# Side-chain swaps in a nanobody against a sigma-54 factor interaction domain-containing protein

The target is a bacterial sigma-54 factor interaction domain-containing protein, possibly just one domain of it: MGFFLRATNMRKGRNVTEVTPLAMEAMQRYDWPGNIRELSNAIERAVIFCDGKSIDLPDLPRDVSMPHS

The starting nanobody, numbered sequentially along its chain: QVQLQESGGGLVAAGGSLRLSCAASGNFLGALAMGWYRQAPGKERELVASISSTGSTDYADSVKGRFTISRDNAKNTVYLAMASLKPEDTAVYYCAAIIVFRPRDYYYSYKVGEYWGQGTQVTVSS

Backbone model:
């Protein structure tokens, strides 16, 4: 029962990434109406945009980075 | 490092109730979102319910009205109250969280990662 589950936990290391203070502030302020799925998708996309650098404010979806614009 | 610990699974008769808990522990700032996925034998893993740090919730259509997700931010714990359980709810339930880590000093970036628990079995007998 538990062996496959432990392997699943190891896959999560791919999604550990660095985020700038400005991007983190925006992520913490946003309500995330699509919840964990929306948040995961935003991070996956931002990882591609940041091209190996820290996720910065422009790498986040517009609704997250500019919620009042 | 971060660990997610599920509890509350077990065997229950159809129509019964269970309450799952998942506590996040380790050195971190908090969770931007926490939730529950499930996987039945021979099926794909599916999102059951999730809750954001601001309290916004999302549910799979198959569990709406029967399951309730909640969280205690002070304890970094998420709960899934499951009522009116059906045999088709039988699955391994996994806790998941998107966790934010504290920077070592003010010049370094924050870290964010996705974490999963090891799962807890829920079996609903007919």
């Amino acid at each position: 029962m538990g062996f496959f589950l432990r392997a699943t936990n190891m896959r999560k290391g791919r999604n550990v990434t660095e985020v700038t203070p400005l991007a983190m502030e925006a992520m913490q302020r946003y309500d995330w109406p699509g919840n964990i799925r929306e948040l995961s998708n935003a991070i996956e996309r931002a990882v591609i945009f940041c091209d190996g650098k820290s996720i910065d404010l422009p790498d986040l979806p517009r609704d997250v980075s500019m919620p009042h614009s | 490092q971060v660990q997610l610990q599920e509890s509350g699974g077990g065997l229950v008769a159809a129509g019964g109730s269970l309450r799952l808990s998942c506590a996040a522990s380790g050195n971190f700032l908090g969770a931007l979102a926490m939730g529950w996925y499930r996987q039945a034998p021979g099926k794909e893993r599916e999102l059951v319910a999730s809750i954001s740090s601001t309290g916004s919730t999302d549910y799979a259509d198959s569990v709406k009205g029967r399951f309730t997700i909640s969280r205690d931010n002070a304890k970094n714990t998420v709960y899934l109250a499951m009522a009116s359980l059906k045999p088709e709810d039988t699955a391994v339930y996994y806790c998941a969280a998107i966790i934010v880590f504290r920077p070592r000093d003010y010049y370094y970036s924050y870290k964010v990662g996705e974490y999963w628990g090891q799962g807890t079995q829920v079996t609903v007998s007919s």

Every structure and binding outcome here is a computed prediction, not a measurement.

1. The first mutant combines A33T, I51L, Y110E and Y115W. In the binder, A33 (CDR1) rests on target I36, I51 (CDR2) makes a backbone hydrogen bond to target N35, and Y115 (CDR3) grazes the target. Y110, also in CDR3, pairs backbones with target V19 and covers P21 and M24. In silico, affinity falls far below that of the start, which remains the working design. No reliable pose emerges. Putting a charge against nonpolar P21 and M24 may be costly, but any of the swaps could be responsible.

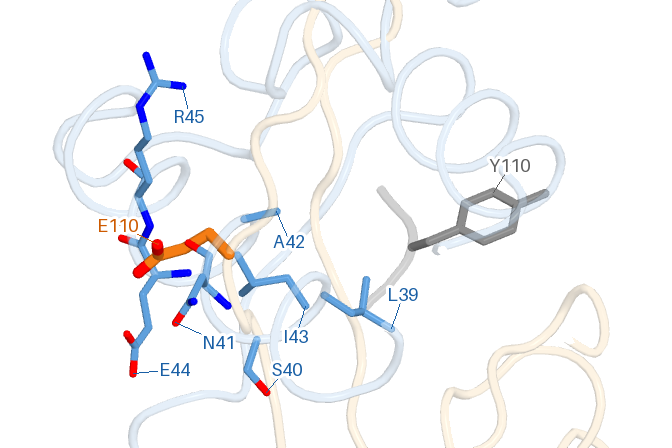
Y110E laid onto the earlier pose near target L39 to R45, with the old side chain gray, the new one orange and target residues blue. Here and below, any dashes link polar atoms that lie close in one sampled model; the text follows the consensus of the predictions, so the two can differ.

2. Next come S50A, S56D, Y110V and E114D. Both CDR2 serines hydrogen-bond to target N35, Y110 covers P21 and M24, and E114 skims N15 and S40. Benchmarked against the working design, this mutant ranks far lower for predicted binding. Its placement is uncertain, though losing S50's hydroxyl and Y110's broad ring are both plausible causes.

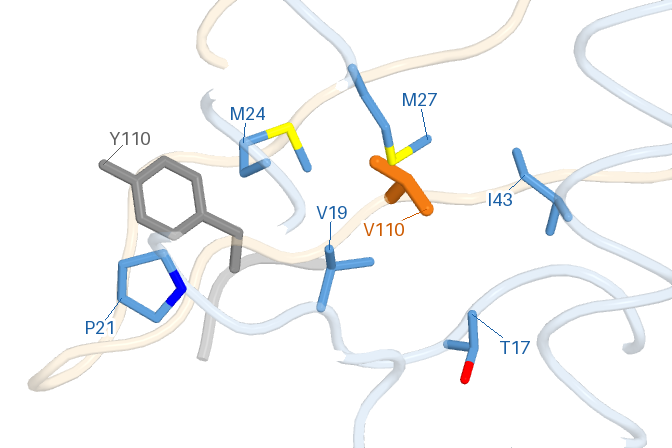
Y110V laid onto the earlier pose, with target V19, P21 and M24.

3. A33L enlarges the alanine on target I36, while K111V shortens a CDR3 lysine lying along target E18. I'd call the pair a heavy loser for predicted binding. The model cannot settle on a complex. Leucine may fit poorly beside I36, or the lysine's charge may be missed.

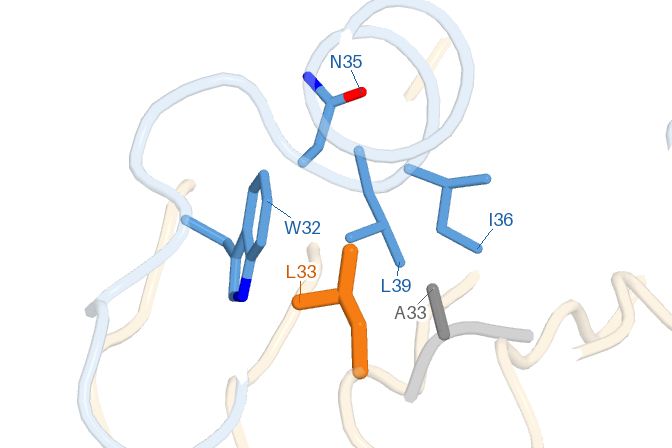
A33L with target W32, N35, I36 and L39.

4. E114L and Y115W change CDR3 residues that only brush the target, at N15 and S40 and at K12 and V16 respectively. This form is predicted to grip about as tightly, so the working design stands. Leucine reaches target F4 and tryptophan meets G13 and V16, but binder L32 leaves M27 and binder L47 leaves I36. The gains and losses may cancel.

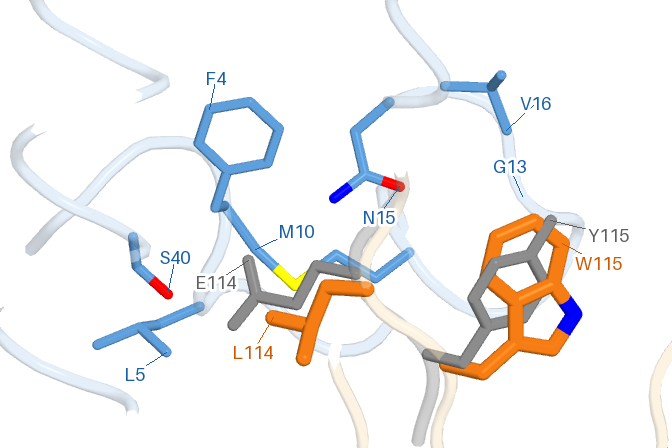
E114L and Y115W with target F4, G13 and V16.

5. S109D alters a CDR3 serine hydrogen-bonded to target S54, and E114R reverses the charge of the peripheral glutamate. For this mutant, computed affinity holds roughly steady, and neither swap is kept. Aspartate retains the bond and touches target V19 and T20, but sits near the like charge of E18. Arginine finds target F4, while binder L32 slips off M27. Repulsion and lost packing could offset the new contacts.

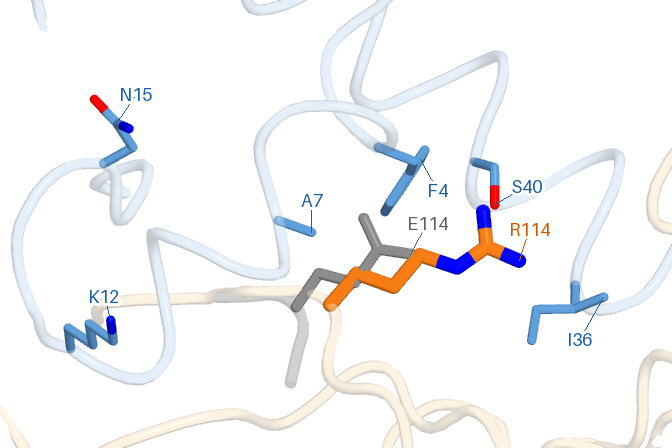
E114R with target F4, N15 and S40.

6. This mutant carries I51F, I98L, V100E and G113A. I51's backbone bonds to target N35. In CDR3, I98 nestles against target I36 and L39, V100 touches M24, and G113 skirts N15 and V16. In silico, affinity drops sharply relative to the working design. There is no dependable pose to inspect, but a carboxylate against greasy M24 is one suspect.

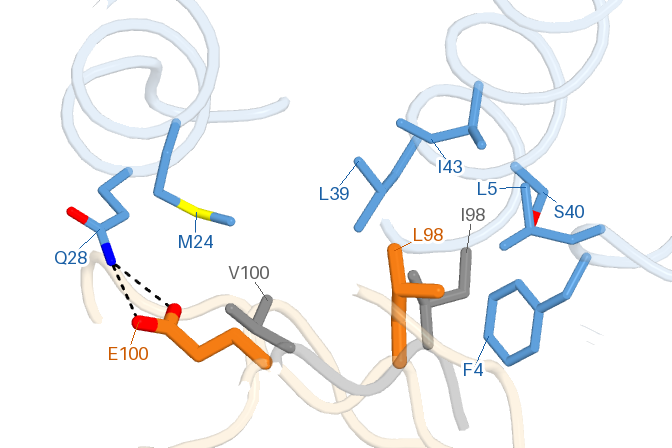
I98L and V100E with target M24, L39 and I43.

7. S52M comes paired with K111V. S52, in CDR2, hydrogen-bonds to the backbone of target D31 and, through its own backbone, to N35, while K111 lies along target E18. Benchmarked against the working design, the mutant ranks higher for predicted binding and takes its place. The pose shifts, with methionine settling among target W32, N35, I36 and L39 and valine meeting V16. The added nonpolar packing seems to outweigh lost hydrogen bonds, including those from binder I51 and T54. K111V's presence here also makes A33L the likelier problem in mutant 3.

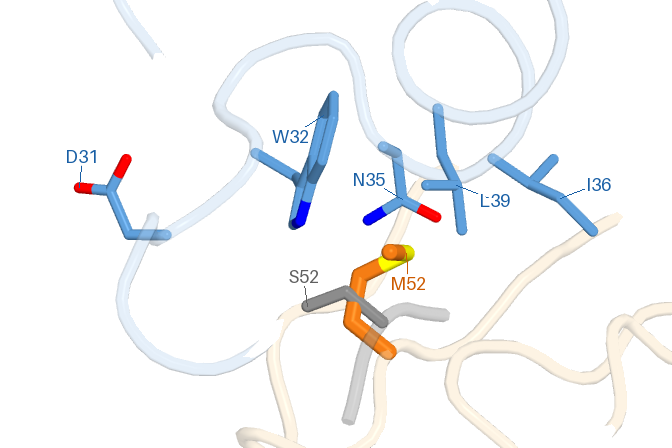
S52M with target D31, W32, N35, I36 and L39.

8. Now come S50W, M52N, G113V and E114Y. S50 bonds to target N35 and touches I36, M52 fills its nonpolar patch, G113 lies near V16, and E114 touches F4 and pairs backbones with N15. I'd call this set a big loser for predicted binding. No convincing complex forms, perhaps because asparagine gives up methionine's packing while the larger side chains crowd the interface.

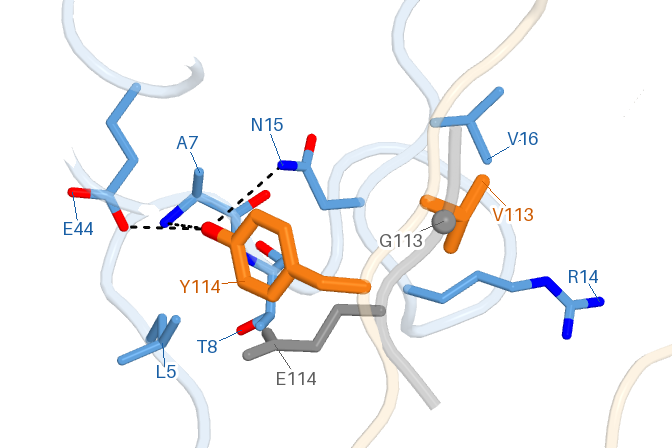
G113V and E114Y with target R14, N15 and V16.

9. M34E changes a CDR1 methionine at the fringe of target I36, and V111E changes the valine on target V16. This form is modelled to grip about as tightly, leaving the working design unchanged. E34 stays marginal. E111 keeps the V16 contact and forms a salt bridge with target R14, but nearby target E18 may repel it enough to erase the benefit.

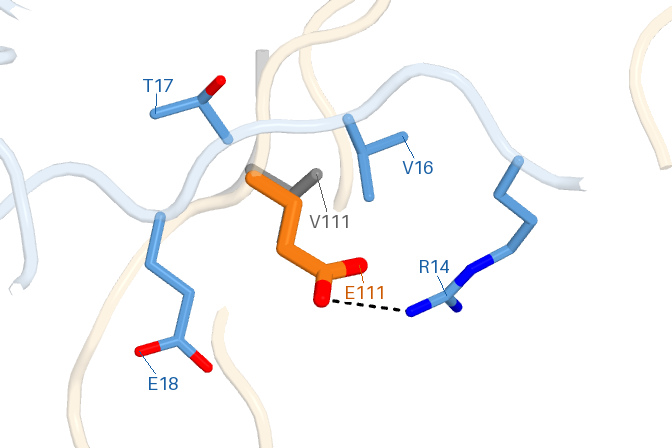
V111E with target R14, V16 and E18.

10. The swaps here are S50L, S56E, I98Q and Y115R. The serines bond to target N35, I98 leans on L39, and Y115 grazes V16. For this mutant, predicted affinity declines steeply. The pose is unresolved, so I can only suggest that leucine forfeits a hydrogen bond and polar glutamine suits L39 poorly.

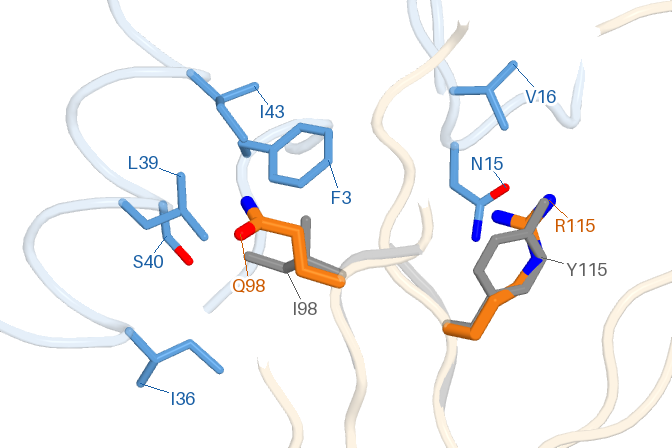
I98Q and Y115R laid onto the earlier pose, with target V16, I36 and L39.

11. L32V, F101Y, Y110E and Y115R go in together. L32, in CDR1, contacts target L39, F101 and Y115 skim V16, and Y110 covers P21 and M24. In silico, affinity ends up far below the working design's, with no trustworthy pose. Glutamate at 110 is again a suspect, though the shorter valine could also lose touch with L39.

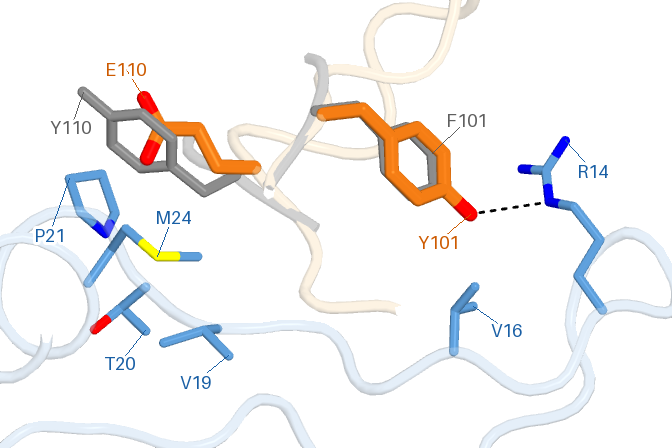
Y110E and F101Y with target V16, V19, P21 and M24.

12. M34E and V111E return alongside D58Y and V100T. M34 borders target I36, V111 touches V16, D58 in CDR2 rests on N35, and V100 meets M24. Benchmarked against the working design, this mutant ranks higher for predicted binding, and all its swaps carry forward. Y58 and T100 keep the same partners, and E111 bridges to target R14. Binder L32 gains M24, I98 regains I36 and E114 bonds to S40, while S50 and S56 lose their bonds to N35. Since M34E with V111E was neutral, the gain probably needs D58Y, V100T or both, perhaps through better seating on the target's helices.

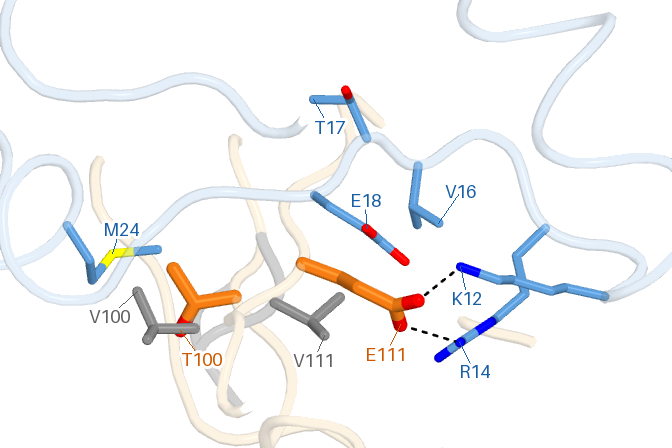
V111E and V100T with target R14, V16, E18 and M24.

13. Y110H and E111D shrink the ring over target P21 and M24 and the acid that reaches R14. I'd call the pair a major loser for predicted binding. The model finds no secure placement. Histidine offers less nonpolar surface, and aspartate may be too short for the salt bridge.

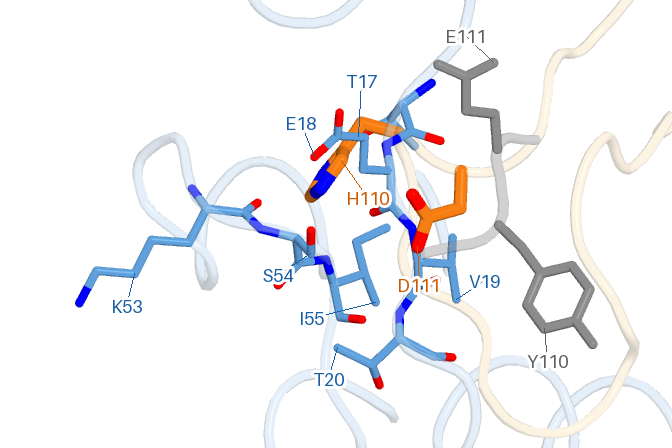
Y110H and E111D laid onto the earlier pose, with target T17 to T20.

14. A33W replaces the alanine on target I36, and Y115Q replaces a tyrosine brushing N15 and V16. This form is expected to grip less tightly. Tryptophan touches target F4 and I36 and bonds to N35, while glutamine makes no lasting contact. Despite gains elsewhere, binder L47 loses I36 and R37, and L32 loses M24. The big ring may win its contacts at its neighbors' expense.

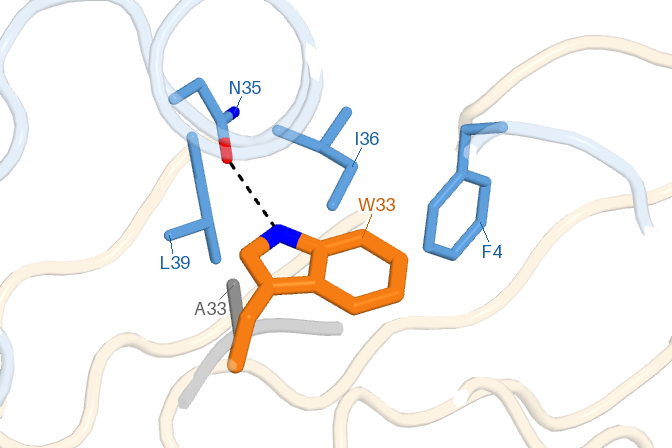
A33W with target F4, N35, I36 and L39.

15. Y58P and F101L remove the aromatic rings lying on target N35 and V16. For this mutant, computed affinity declines. Proline still touches N35, but leucine hardly reaches V16, and binder M52 loses L39. Smaller surfaces, or proline straining the CDR2 backbone, could explain the drop.

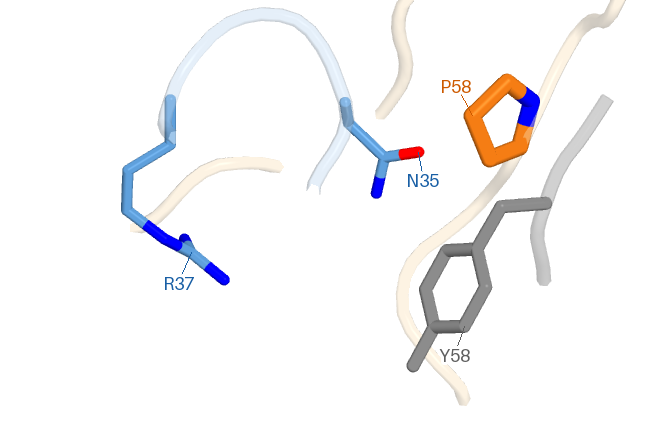
Y58P with target N35 and R37.

16. P103S and D105S change CDR3 residues that have no lasting contact with the target. In silico, affinity improves, and this becomes the working design. S103 hydrogen-bonds to target E18, with S105 just within reach of it. Binder Y106 now rests on E18 too, and S109 bonds to the backbone of V19. Removing a negative charge and a rigid proline plausibly lets the loop settle against this acidic spot.

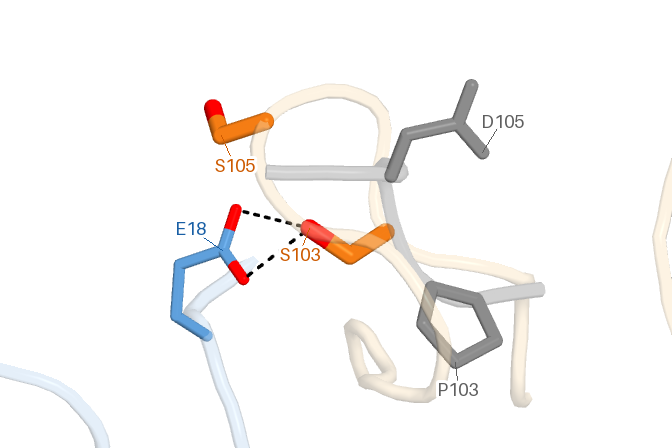
P103S and D105S with target E18, the old binder laid onto the new pose.

17. This mutant combines T100M, S103A, S109G and Y110R. T100 touches target M24, the serines bond to E18 and V19, and Y110 covers P21 and M24. Benchmarked against the working design, it ranks lower for predicted binding. Methionine adds target Q28, and arginine keeps M24 and the V19 backbone pairing but loses P21. Both serine bonds vanish, as does binder Y106's contact with E18, which probably loosens the loop.

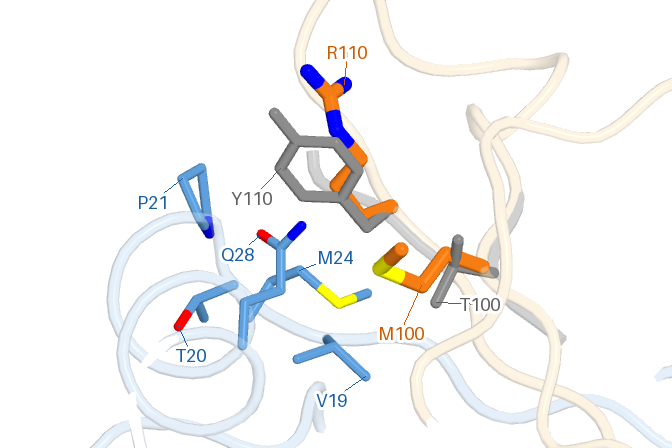
T100M and Y110R with target V19, P21, M24 and Q28.

18. G35R and S105N enlarge a CDR1 glycine bordering target I36 and the serine bordering E18. I'd call this a severe loser for predicted binding. Arginine contacts I36 and asparagine bonds to E18, but binder L32 loses M24, A33 loses I36 and L47 loses R37. Arginine's bulk may wedge the surfaces apart.

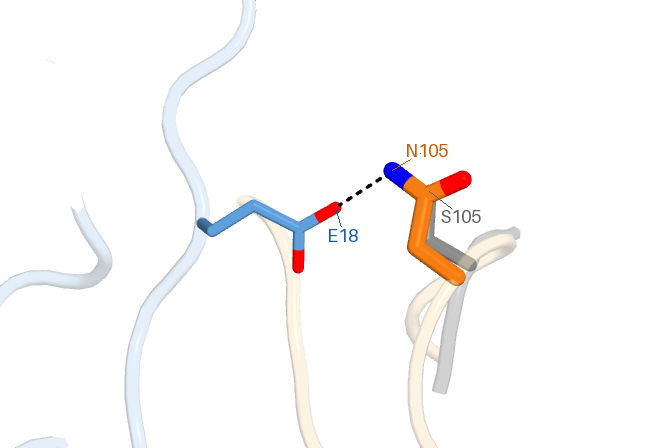
S105N with target E18.

The best design overall is mutant 16, predicted to bind far better than the start. It carries M34E, S52M, D58Y, V100T, P103S, D105S and K111E: QVQLQESGGGLVAAGGSLRLSCAASGNFLGALAEGWYRQAPGKERELVASIMSTGSTYYADSVKGRFTISRDNAKNTVYLAMASLKPEDTAVYYCAAIITFRSRSYYYSYEVGEYWGQGTQVTVSS

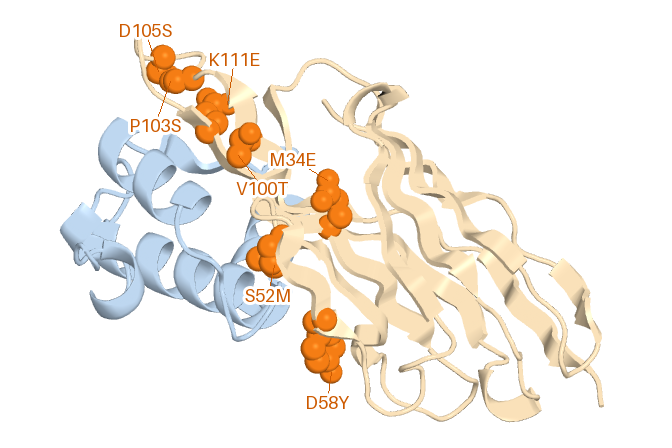
The whole final complex, with the target pale blue, the binder pale orange and side chains that differ from the start as orange spheres.

The predictions favor nonpolar coverage of the target's helices around M24, I36 and L39. Binder L32, L47, M52 and I98 supply it, with small residues at 33 and 35 and threonine accepted at 100. At the rim, binder Y58 rests on target N35, while T54 and S56 hydrogen-bond to D31.

They also favor a CDR3 that runs along the target's strand. Binder Y110 and V112 pair backbones with target V19 and T17, while the tyrosine covers P21 and M24 and the valine reaches I43. Binder F101 adds a ring against V16. Around target E18, the preference is for small, uncharged polar residues at 103 and 105, with S109 bonding to V19 nearby. Glutamate at 111 reaches target R14, though it shows no clear benefit without other changes.

The predictions argue against bulk at binder 33 or 35, replacing Y110, and stripping the hydroxyls from S103 and S109, although each of these was tried only alongside other swaps. Extra contacts at the edge, such as those with target F4, bring no predicted gain when the central packing slips.